The target is UPF0102 protein ENR17_00985, from Bacteroidota.

Target sequence: MPSNLETGKQGEQIATEFLEAKGWRIAERNWRAGRGEIDLIAWAEERLLVFVEVKTRAGDGFGGPEEAVDARKQDIMARTAGAYMEHIGYDWEIRFDIVAVLLKGDKVLEIRHVEDAFFPM

Starting nanobody, numbered sequentially along the chain: QVQLVESGGGLVQAGGSLRLSCAASGSIPIIIGMGWYRQAPGKQRELVAAIKSSGTTNYADSVKGRFTISRDNAKNTVYLQMNSLKPGDTAVYYCNLYGLKDYDVQYYWGQGTQVTVSS

In silico complex, binder last:
């Protein structure tokens, strides 16, 4: 059986392929700055840079609604996104999304894409 | 650098309506989202409604169907149309802006506007 780490890496690969199938271009995986890490950074279109949190679950269903990113994680992700934008010199539109992947063993049961998932704090 | 000015609060009878405005001025950041929060005496501050950079909206369950958030990007202003007001809607309403300026996360809050709903 895959470990929790291997399940997370599997979920990230599935999310990558899912977004690429939508025509998005993946710019980075597991990009880090300071205390933060962003699972996927992708171009949804030329001037829309999307920072994606990948949620992977193993089992027969989601444990409830797509899990929200808590306030502290949102803040860390936003600061990490700012660092990435500075790194590439980008200052146009951004968005924060969640991609939730439900696995049963190696089988993908469901993928949910929550666009624009962050709330103001 | 950014200032948020709320207006439109006041006293209204139950069943009535109010429209809150929040105008952002100064050096406007890259907006992730804007919203309205409220805090009643003795309660925690809670999200009422949010509108995100994409135009997507979210509402607290207690206000769905009664409140509508909207945005005028040309004026950098967010509105909260509040209909069918109930005494339980009595609170101070705060505008919030969440964004990035000079690649740094910024949070801005208004001073708040009182809404009082009498029975």
């Amino acid at each position: 059986m895959p470990s929790n780490l291997e399940t997370g890496k599997q979920g990230e690969q599935i999310a990558t392929e899912f977004l690429e199938a939508k025509g998005w271009r993946i710019a980075e995986r597991n990009w880090r700055a300071g205390r933060g890490e962003i699972d996927l950074i992708a171009w949804a279109e030329e001037r829309l840079l999307v920072f994606v949190e990948v949620k992977t679950r193993a089992g027969d269903g989601f444990g409830g609604p797509e899990e929200a990113v808590d306030a502290r994680k949102q803040d860390i992700m936003a600061r990490t996104a700012g660092a990435y934008m500075e790194h590439i010199g980008y200052d146009w539109e951004i968005r924060f999304d969640i991609v939730a992947v439900l696995l049963k063993g190696d089988k993908v049961l469901e993928i949910r894409h929550v666009e624009d998932a962050f709330f103001p704090m | 650098q950014v200032q948020l000015v709320e207006s439109g609060g006041g006293l209204v009878q139950a069943g009535g309506s109010l429209r809150l405005s929040c105008a952002a001025s100064g050096s406007i950041p890259i907006i992730i989202g804007m919203g309205w929060y409220r805090q009643a005496p003795g309660k925690q501050r809670e999200l009422v409604a949010a509108i995100k950079s994409s135009g997507t909206t979210n509402y607290a369950d207690s206000v769905k169907g009664r409140f509508t958030i909207s945005r005028d990007n040309a004026k950098n202003t967010v509105y909260l149309q509040m209909n069918s007001l109930k005494p339980g809607d009595t609170a101070v309403y705060y505008c919030n802006l969440y964004g990035l300026k000079d690649y740094d996360v910024q949070y801005y809050w208004g001073q708040g506007t009182q809404v009082t709903v009498s029975s």

All structures here are computed, so every binding effect is a prediction, not a measurement.

## Trial 1

Q: Judge the binder with S to R at position 54, L to I at 100 and D to E at 104: does binding drop?

A: No, predicted binding climbs. Binder S54 hydrogen-bonds to target D116. R54 keeps the backbone bond and adds salt bridges to target E45 and E93, plausibly outweighing repulsion from target R95. Binder I100 settles against target M85 and I94, which leucine only grazed, while position 104 makes no lasting contact. No swap is isolated, and all three enter the parent, the design that later swaps build on.

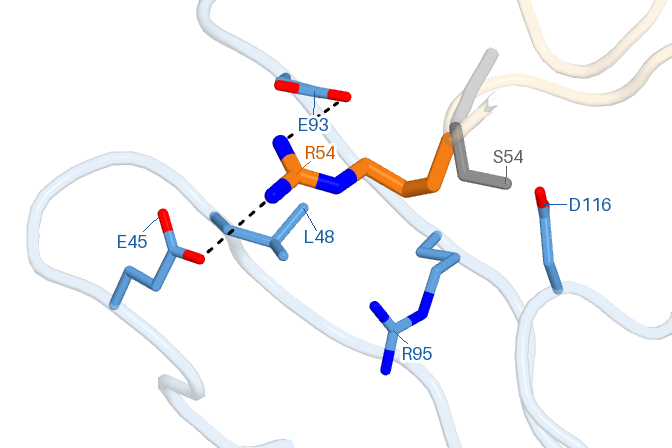
S to R at position 54 near target E45, E93 and D116, with the old side chain gray, the new orange and the target blue. In every panel, a dashed line is a polar contact in that particular model; some don't hold up in repeat predictions, and the text doesn't count them.

## Trial 2

Q: True or false: N to K at position 58 with Y to F at 103 would outperform the parent.

A: False, it is predicted to underperform. Position 58 has no stable contact either way, and binder F103 keeps target M85 and E86 while adding G82. Binder S53 and T56 each lose a hydrogen bond, which may contribute.

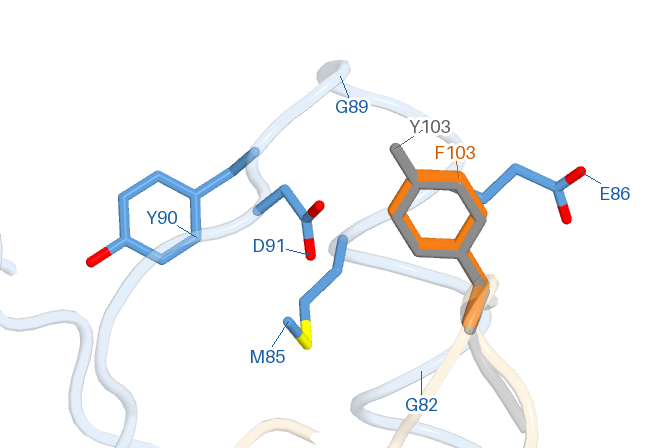
Y to F at position 103, with target G82, M85 and E86.

## Trial 3

Q: Would D to R at position 102 hurt the binder's grip?

A: Yes, modelled binding weakens greatly. Neither side chain holds onto the target. Binder S53 loses its bond to the target I94 backbone, but that hardly explains so large a fall.

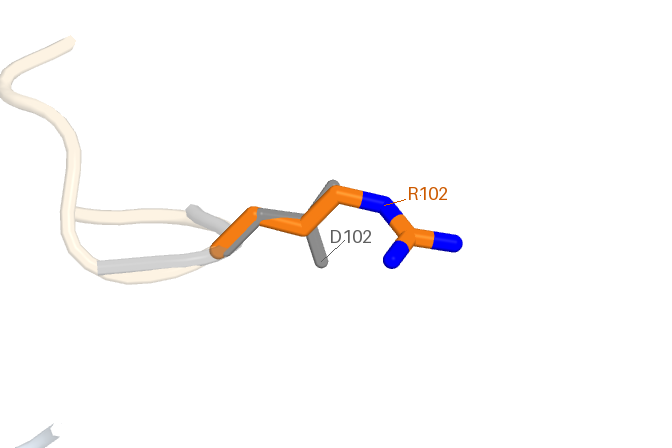
D to R at position 102, with no target residue near enough to draw.

## Trial 4

Q: Evaluate T to P at position 56: better binder, worse binder, or equivalent?

A: About equivalent in prediction, so the parent stays. Proline still rests on target D116 but gives up threonine's hydrogen bond to it. The bond from binder S53 to target I94 also goes, suggesting neither is essential.

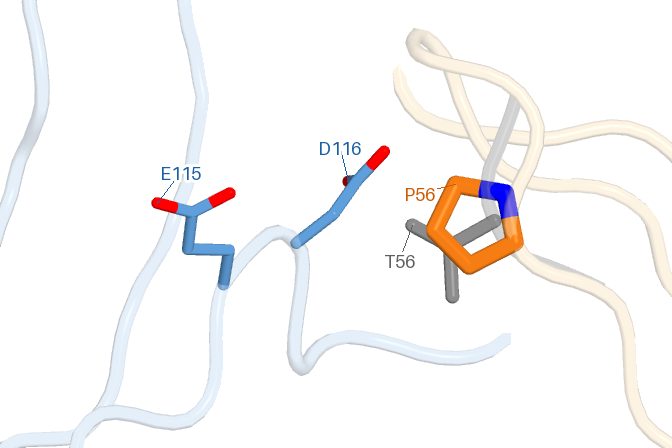
T to P at position 56, with target E115 and D116.

## Trial 5

Q: Quick question: does Y to V at position 103 improve binding?

A: No, predicted binding is far worse. Tyrosine lies against M85 and E86 on a target helix, whereas the valine variant cannot be placed reliably. A short, branched side chain probably cannot cover that surface.

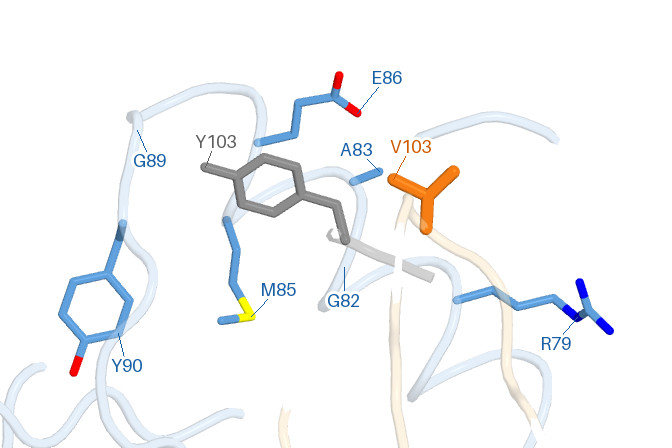
Y to V at position 103, with target G82, M85 and E86.

## Trial 6

Q: Judge Y to Q at position 98, Y to M at 103 and V to W at 105: does binding drop?

A: Yes, computed binding drops sharply. In the parent, Y98 meets target P120, Y103 meets target M85 and E86, and V105 meets target A78 and R79. The variant yields no trustworthy binding arrangement, and no single swap can be blamed.

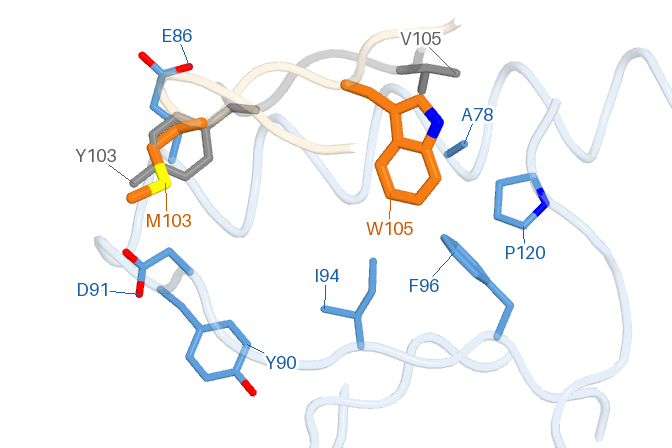
Y to M at position 103 and V to W at 105, with target A78, E86 and F96.

## Trial 7

Q: True or false: G to V at position 33 would outperform the parent.

A: False, a near tie is predicted, and glycine stays. Valine presses on target P120, which glycine only brushes, but binder Y98 leaves that proline for target A78. The gains and losses may cancel.

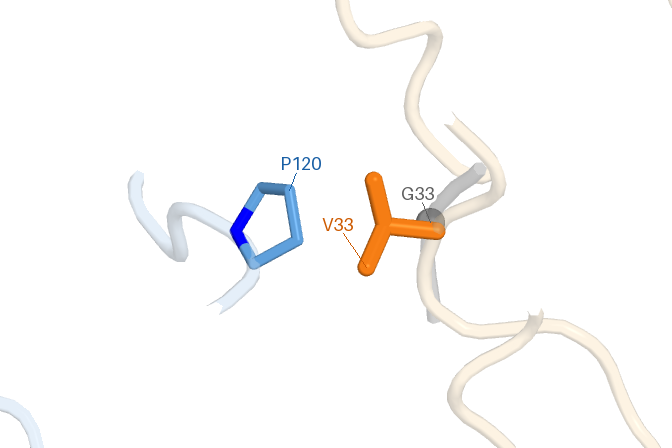
G to V at position 33, with target P120.

## Trial 8

Q: Would A to K at position 50 with N to L at 58 hurt the binder's grip?

A: Yes, it is expected to weaken greatly. Alanine skims target F119, while lysine lies against it and bonds to the target M121 backbone. Position 58 remains unengaged. Binder Y37 and S53 lose bonds to the target backbone, perhaps because lysine crowds the interface.

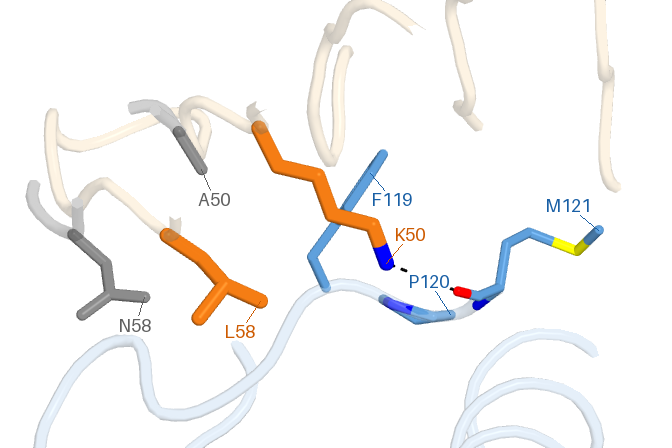
A to K at position 50 and N to L at 58, with target F119, P120 and M121.

## Trial 9

Q: Evaluate G to L at position 33, S to D at 53 and T to L at 56: better, worse, or equivalent?

A: Worse, by prediction. Binder L33 contacts target P120, and binder L56 touches target D116 without threonine's hydrogen bond. Position 53 trades bonds to target I94 and D116 for a negative charge beside target E93, a likely source of repulsion.

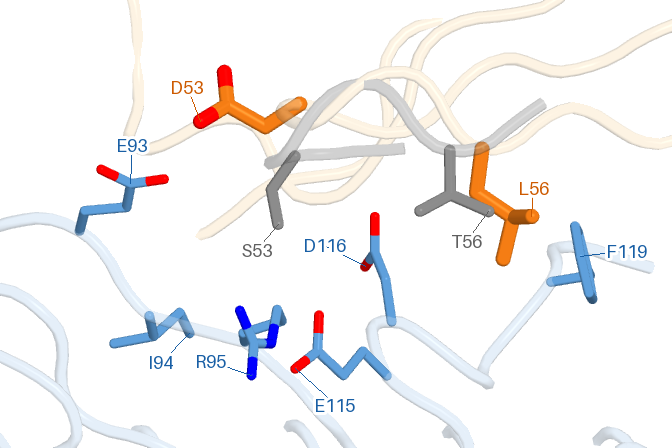
S to D at position 53 and T to L at 56, with target E93, I94 and D116.

## Trial 10

Q: Does S to E at position 53 with I to L at 100 improve binding?

A: No, modelled binding is much worse. Binder L100 retains target M85 and I94. Binder E53 loses serine's hydrogen bonds and sits against target E93, again suggesting that an acid is unwelcome here, though neither trial isolates it.

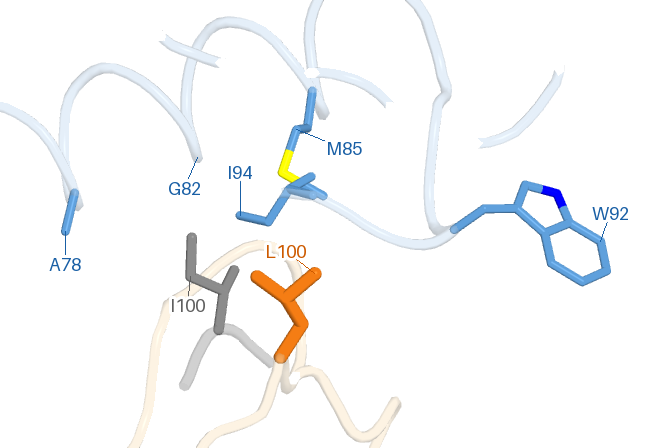
I to L at position 100, with target M85, W92 and I94.

## Trial 11

Q: Judge I to F at position 32 with Y to G at 103: does binding drop?

A: Yes, predicted binding falls steeply, and no dependable complex emerges. Phenylalanine may be too bulky where binder I32 meets target F96, and glycine leaves no side chain to cover target M85 and E86.

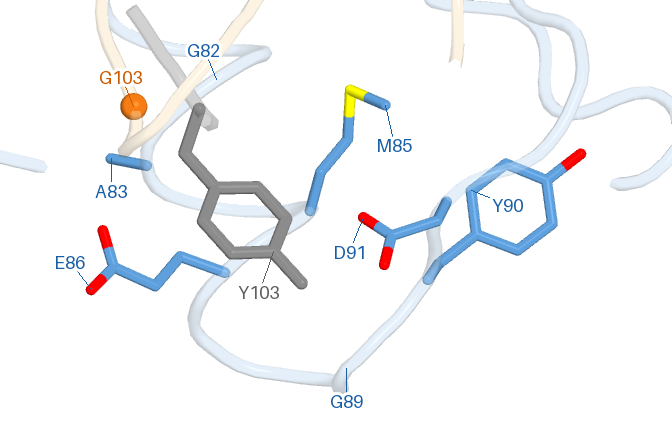
Y to G at position 103, with target M85, E86 and Y90.

## Trial 12

Q: True or false: I to A at position 32 with Y to W at 103 would outperform the parent.

A: False, it is predicted to fall far short. Alanine may be too small to reach target F96, and tryptophan may fit the target helix poorly. The variant's placement is too uncertain to tell.

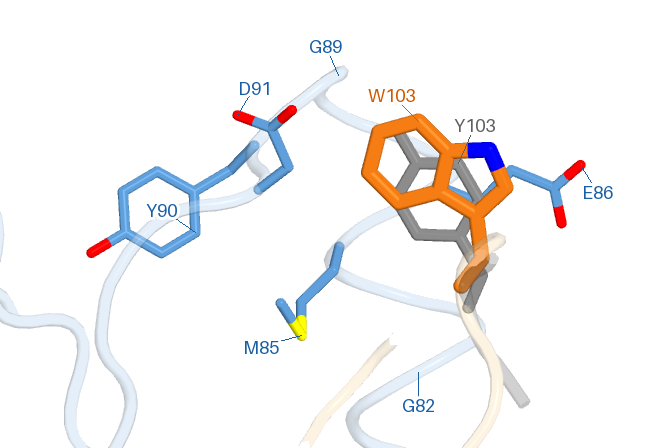
Y to W at position 103, with target M85, E86 and Y90.

## Trial 13

Q: Would G to K at position 35 hurt the binder's grip?

A: Yes, computed binding weakens severely. Unlike glycine, lysine reaches target F119, but binder Y37 loses its bond to the target P120 backbone. A long, charged side chain probably suits this hydrophobic patch badly.

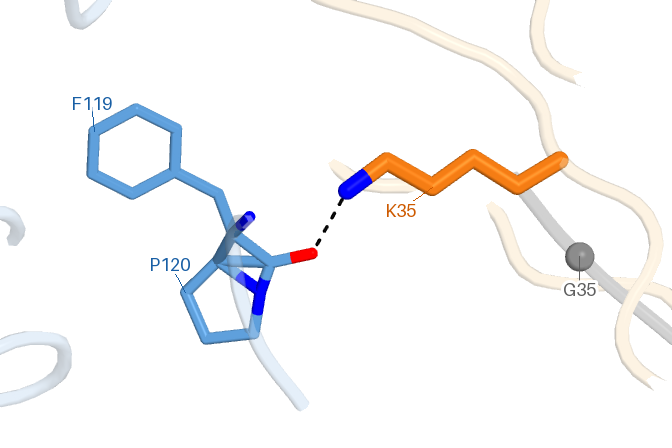
G to K at position 35, with target F119 and P120.

## Trial 14

Q: Evaluate Y to F at position 103 alone: better, worse, or equivalent?

A: A worse predicted binder. Both rings lie on target M85 and E86. The hydroxyl seems to matter, although the contacts do not show why. This swap could also account for trial 2.

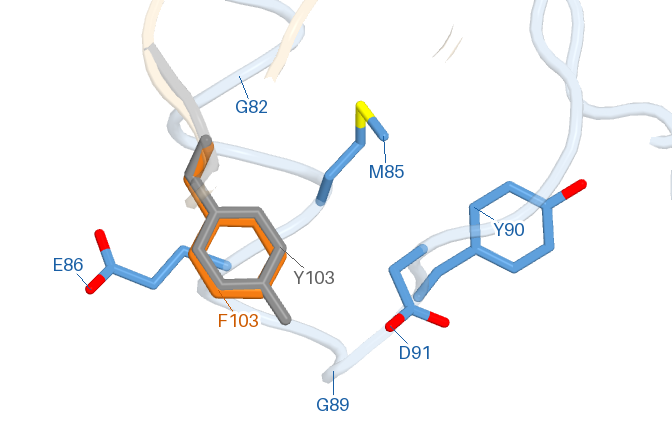
Y to F at position 103, with target M85, E86 and D91.

## Trial 15

Q: Quick question: does K to A at position 52 improve binding?

A: Yes, predicted binding goes up, and this becomes the parent. Alanine loses lysine's bond to the target D116 backbone but still touches target D116 and F119. The backbones of binder G55 and T56 now bond to target D116, so the smaller residue may let their loop settle closer.

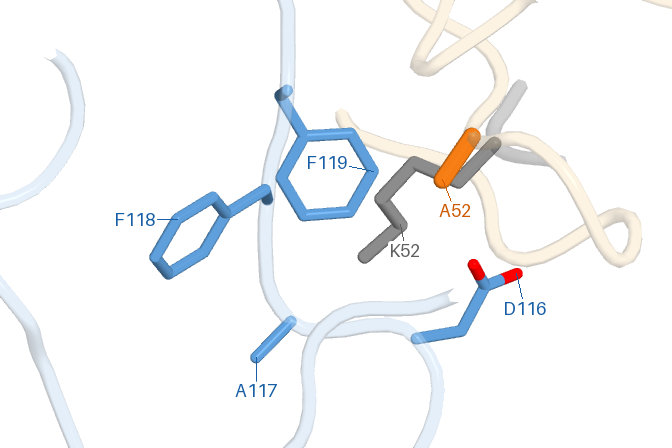
K to A at position 52, with target D116 and F119.

## Trial 16

Q: Judge T to Y at position 57, Y to E at 98 and Y to W at 103: does binding drop?

A: Yes, modelled binding plunges. Position 57 has little contact either way, and binder W103 keeps target M85 and E86. Position 98 exchanges packing against target F119 and P120 for a like charge near target D75, a plausible cause.

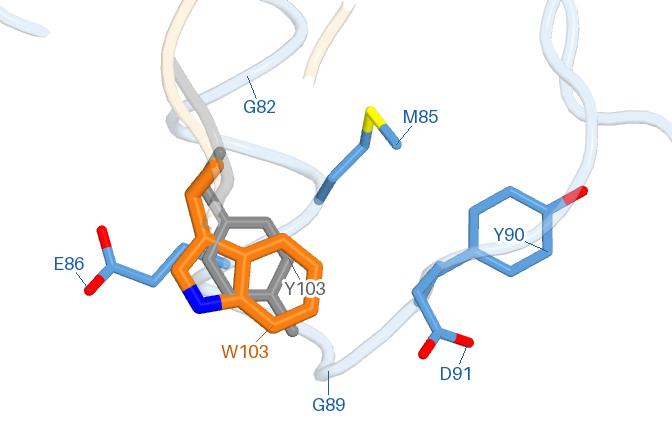
Y to W at position 103, with target G82, M85 and E86.

## Trial 17

Q: True or false: I to L at position 30, Y to L at 98 and Y to F at 107 would together outperform the parent.

A: False, predicted binding is far weaker, and the binder shifts. Binder L30 keeps target W92 but loses D91 and I94. Binder L98 gives up target F119 and P120, while position 107 remains marginal. Lost hydrophobic packing is the likely cost.

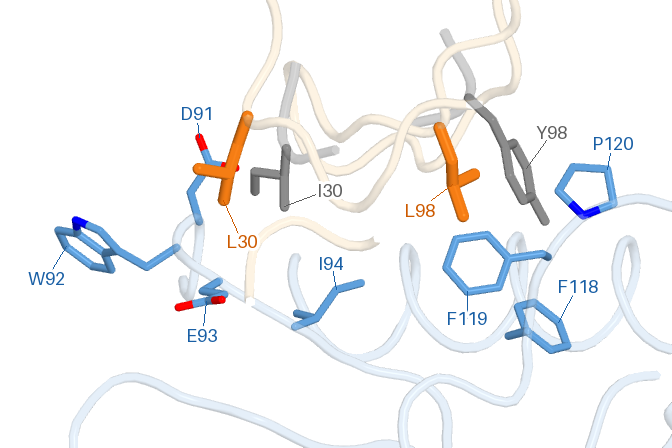
I to L at position 30 and Y to L at 98, with target W92, I94, F119 and P120.

## Trial 18

Q: Would P to S at position 29 with I to V at 100 hurt the binder's grip?

A: No, the predicted grip improves, and both swaps are kept. Position 29 stays unengaged, and valine retains target M85 and I94. The binder repositions: its I32 gains target I94, its L47 gains target P120 and its S53 bonds to target E93, while its A52 loses contact. The benefit may come from this overall fit.

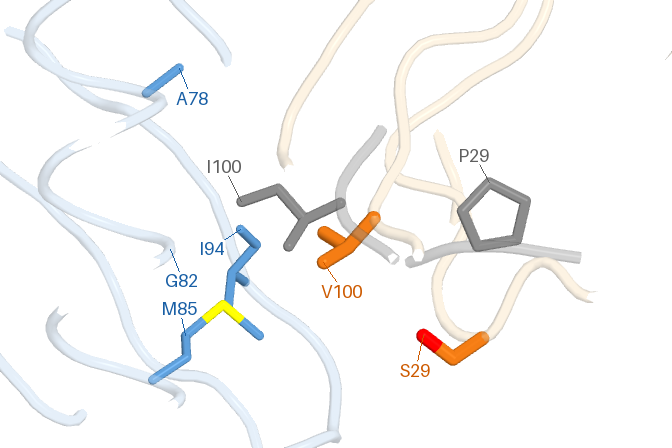
I to V at position 100 and P to S at 29, with target M85 and I94.

## What this target wants

The best design comes from trial 18 and is predicted to bind far better than the start. It carries S29, A52, R54, V100 and E104.

Final sequence: QVQLVESGGGLVQAGGSLRLSCAASGSISIIIGMGWYRQAPGKQRELVAAIASRGTTNYADSVKGRFTISRDNAKNTVYLQMNSLKPGDTAVYYCNLYGVKDYEVQYYWGQGTQVTVSS

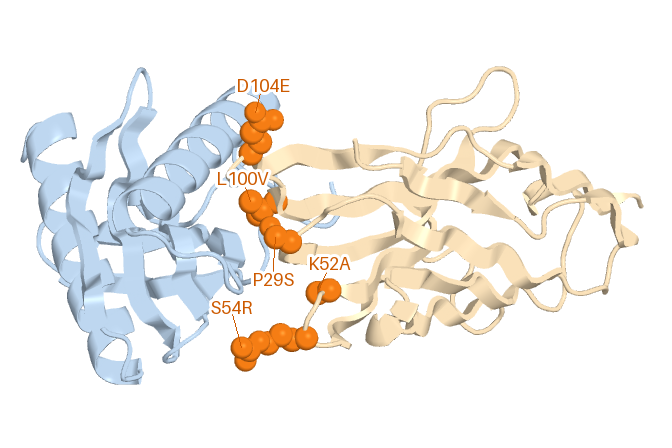
The final complex, with the target pale blue, the binder pale orange and side chains that differ from the start as orange spheres.

The predictions favor a largely hydrophobic interface. They prefer tyrosine at binder position 103, against target M85 and E86, and appear to want it at 98 too, against target F96, F118 and F119. Branched side chains fill in around them: binder I30 on target D91 and W92, and binder I32, V100 and V105 across target A78, M85, I94 and F96. Framework residues Y37, L47 and W109 of the binder hold target P120 and M121.

At the polar edge, the favored binder has arginine at 54 facing target E45 and E93, serine at 53 for hydrogen bonding, and a small residue at 52.

The predictions argue against lysine at binder position 35, arginine at 102, and valine or phenylalanine at 103. Lysine at 50, acids at 53 and replacements for binder I32 or Y98 also look unfavorable, though that evidence comes only from combined swaps.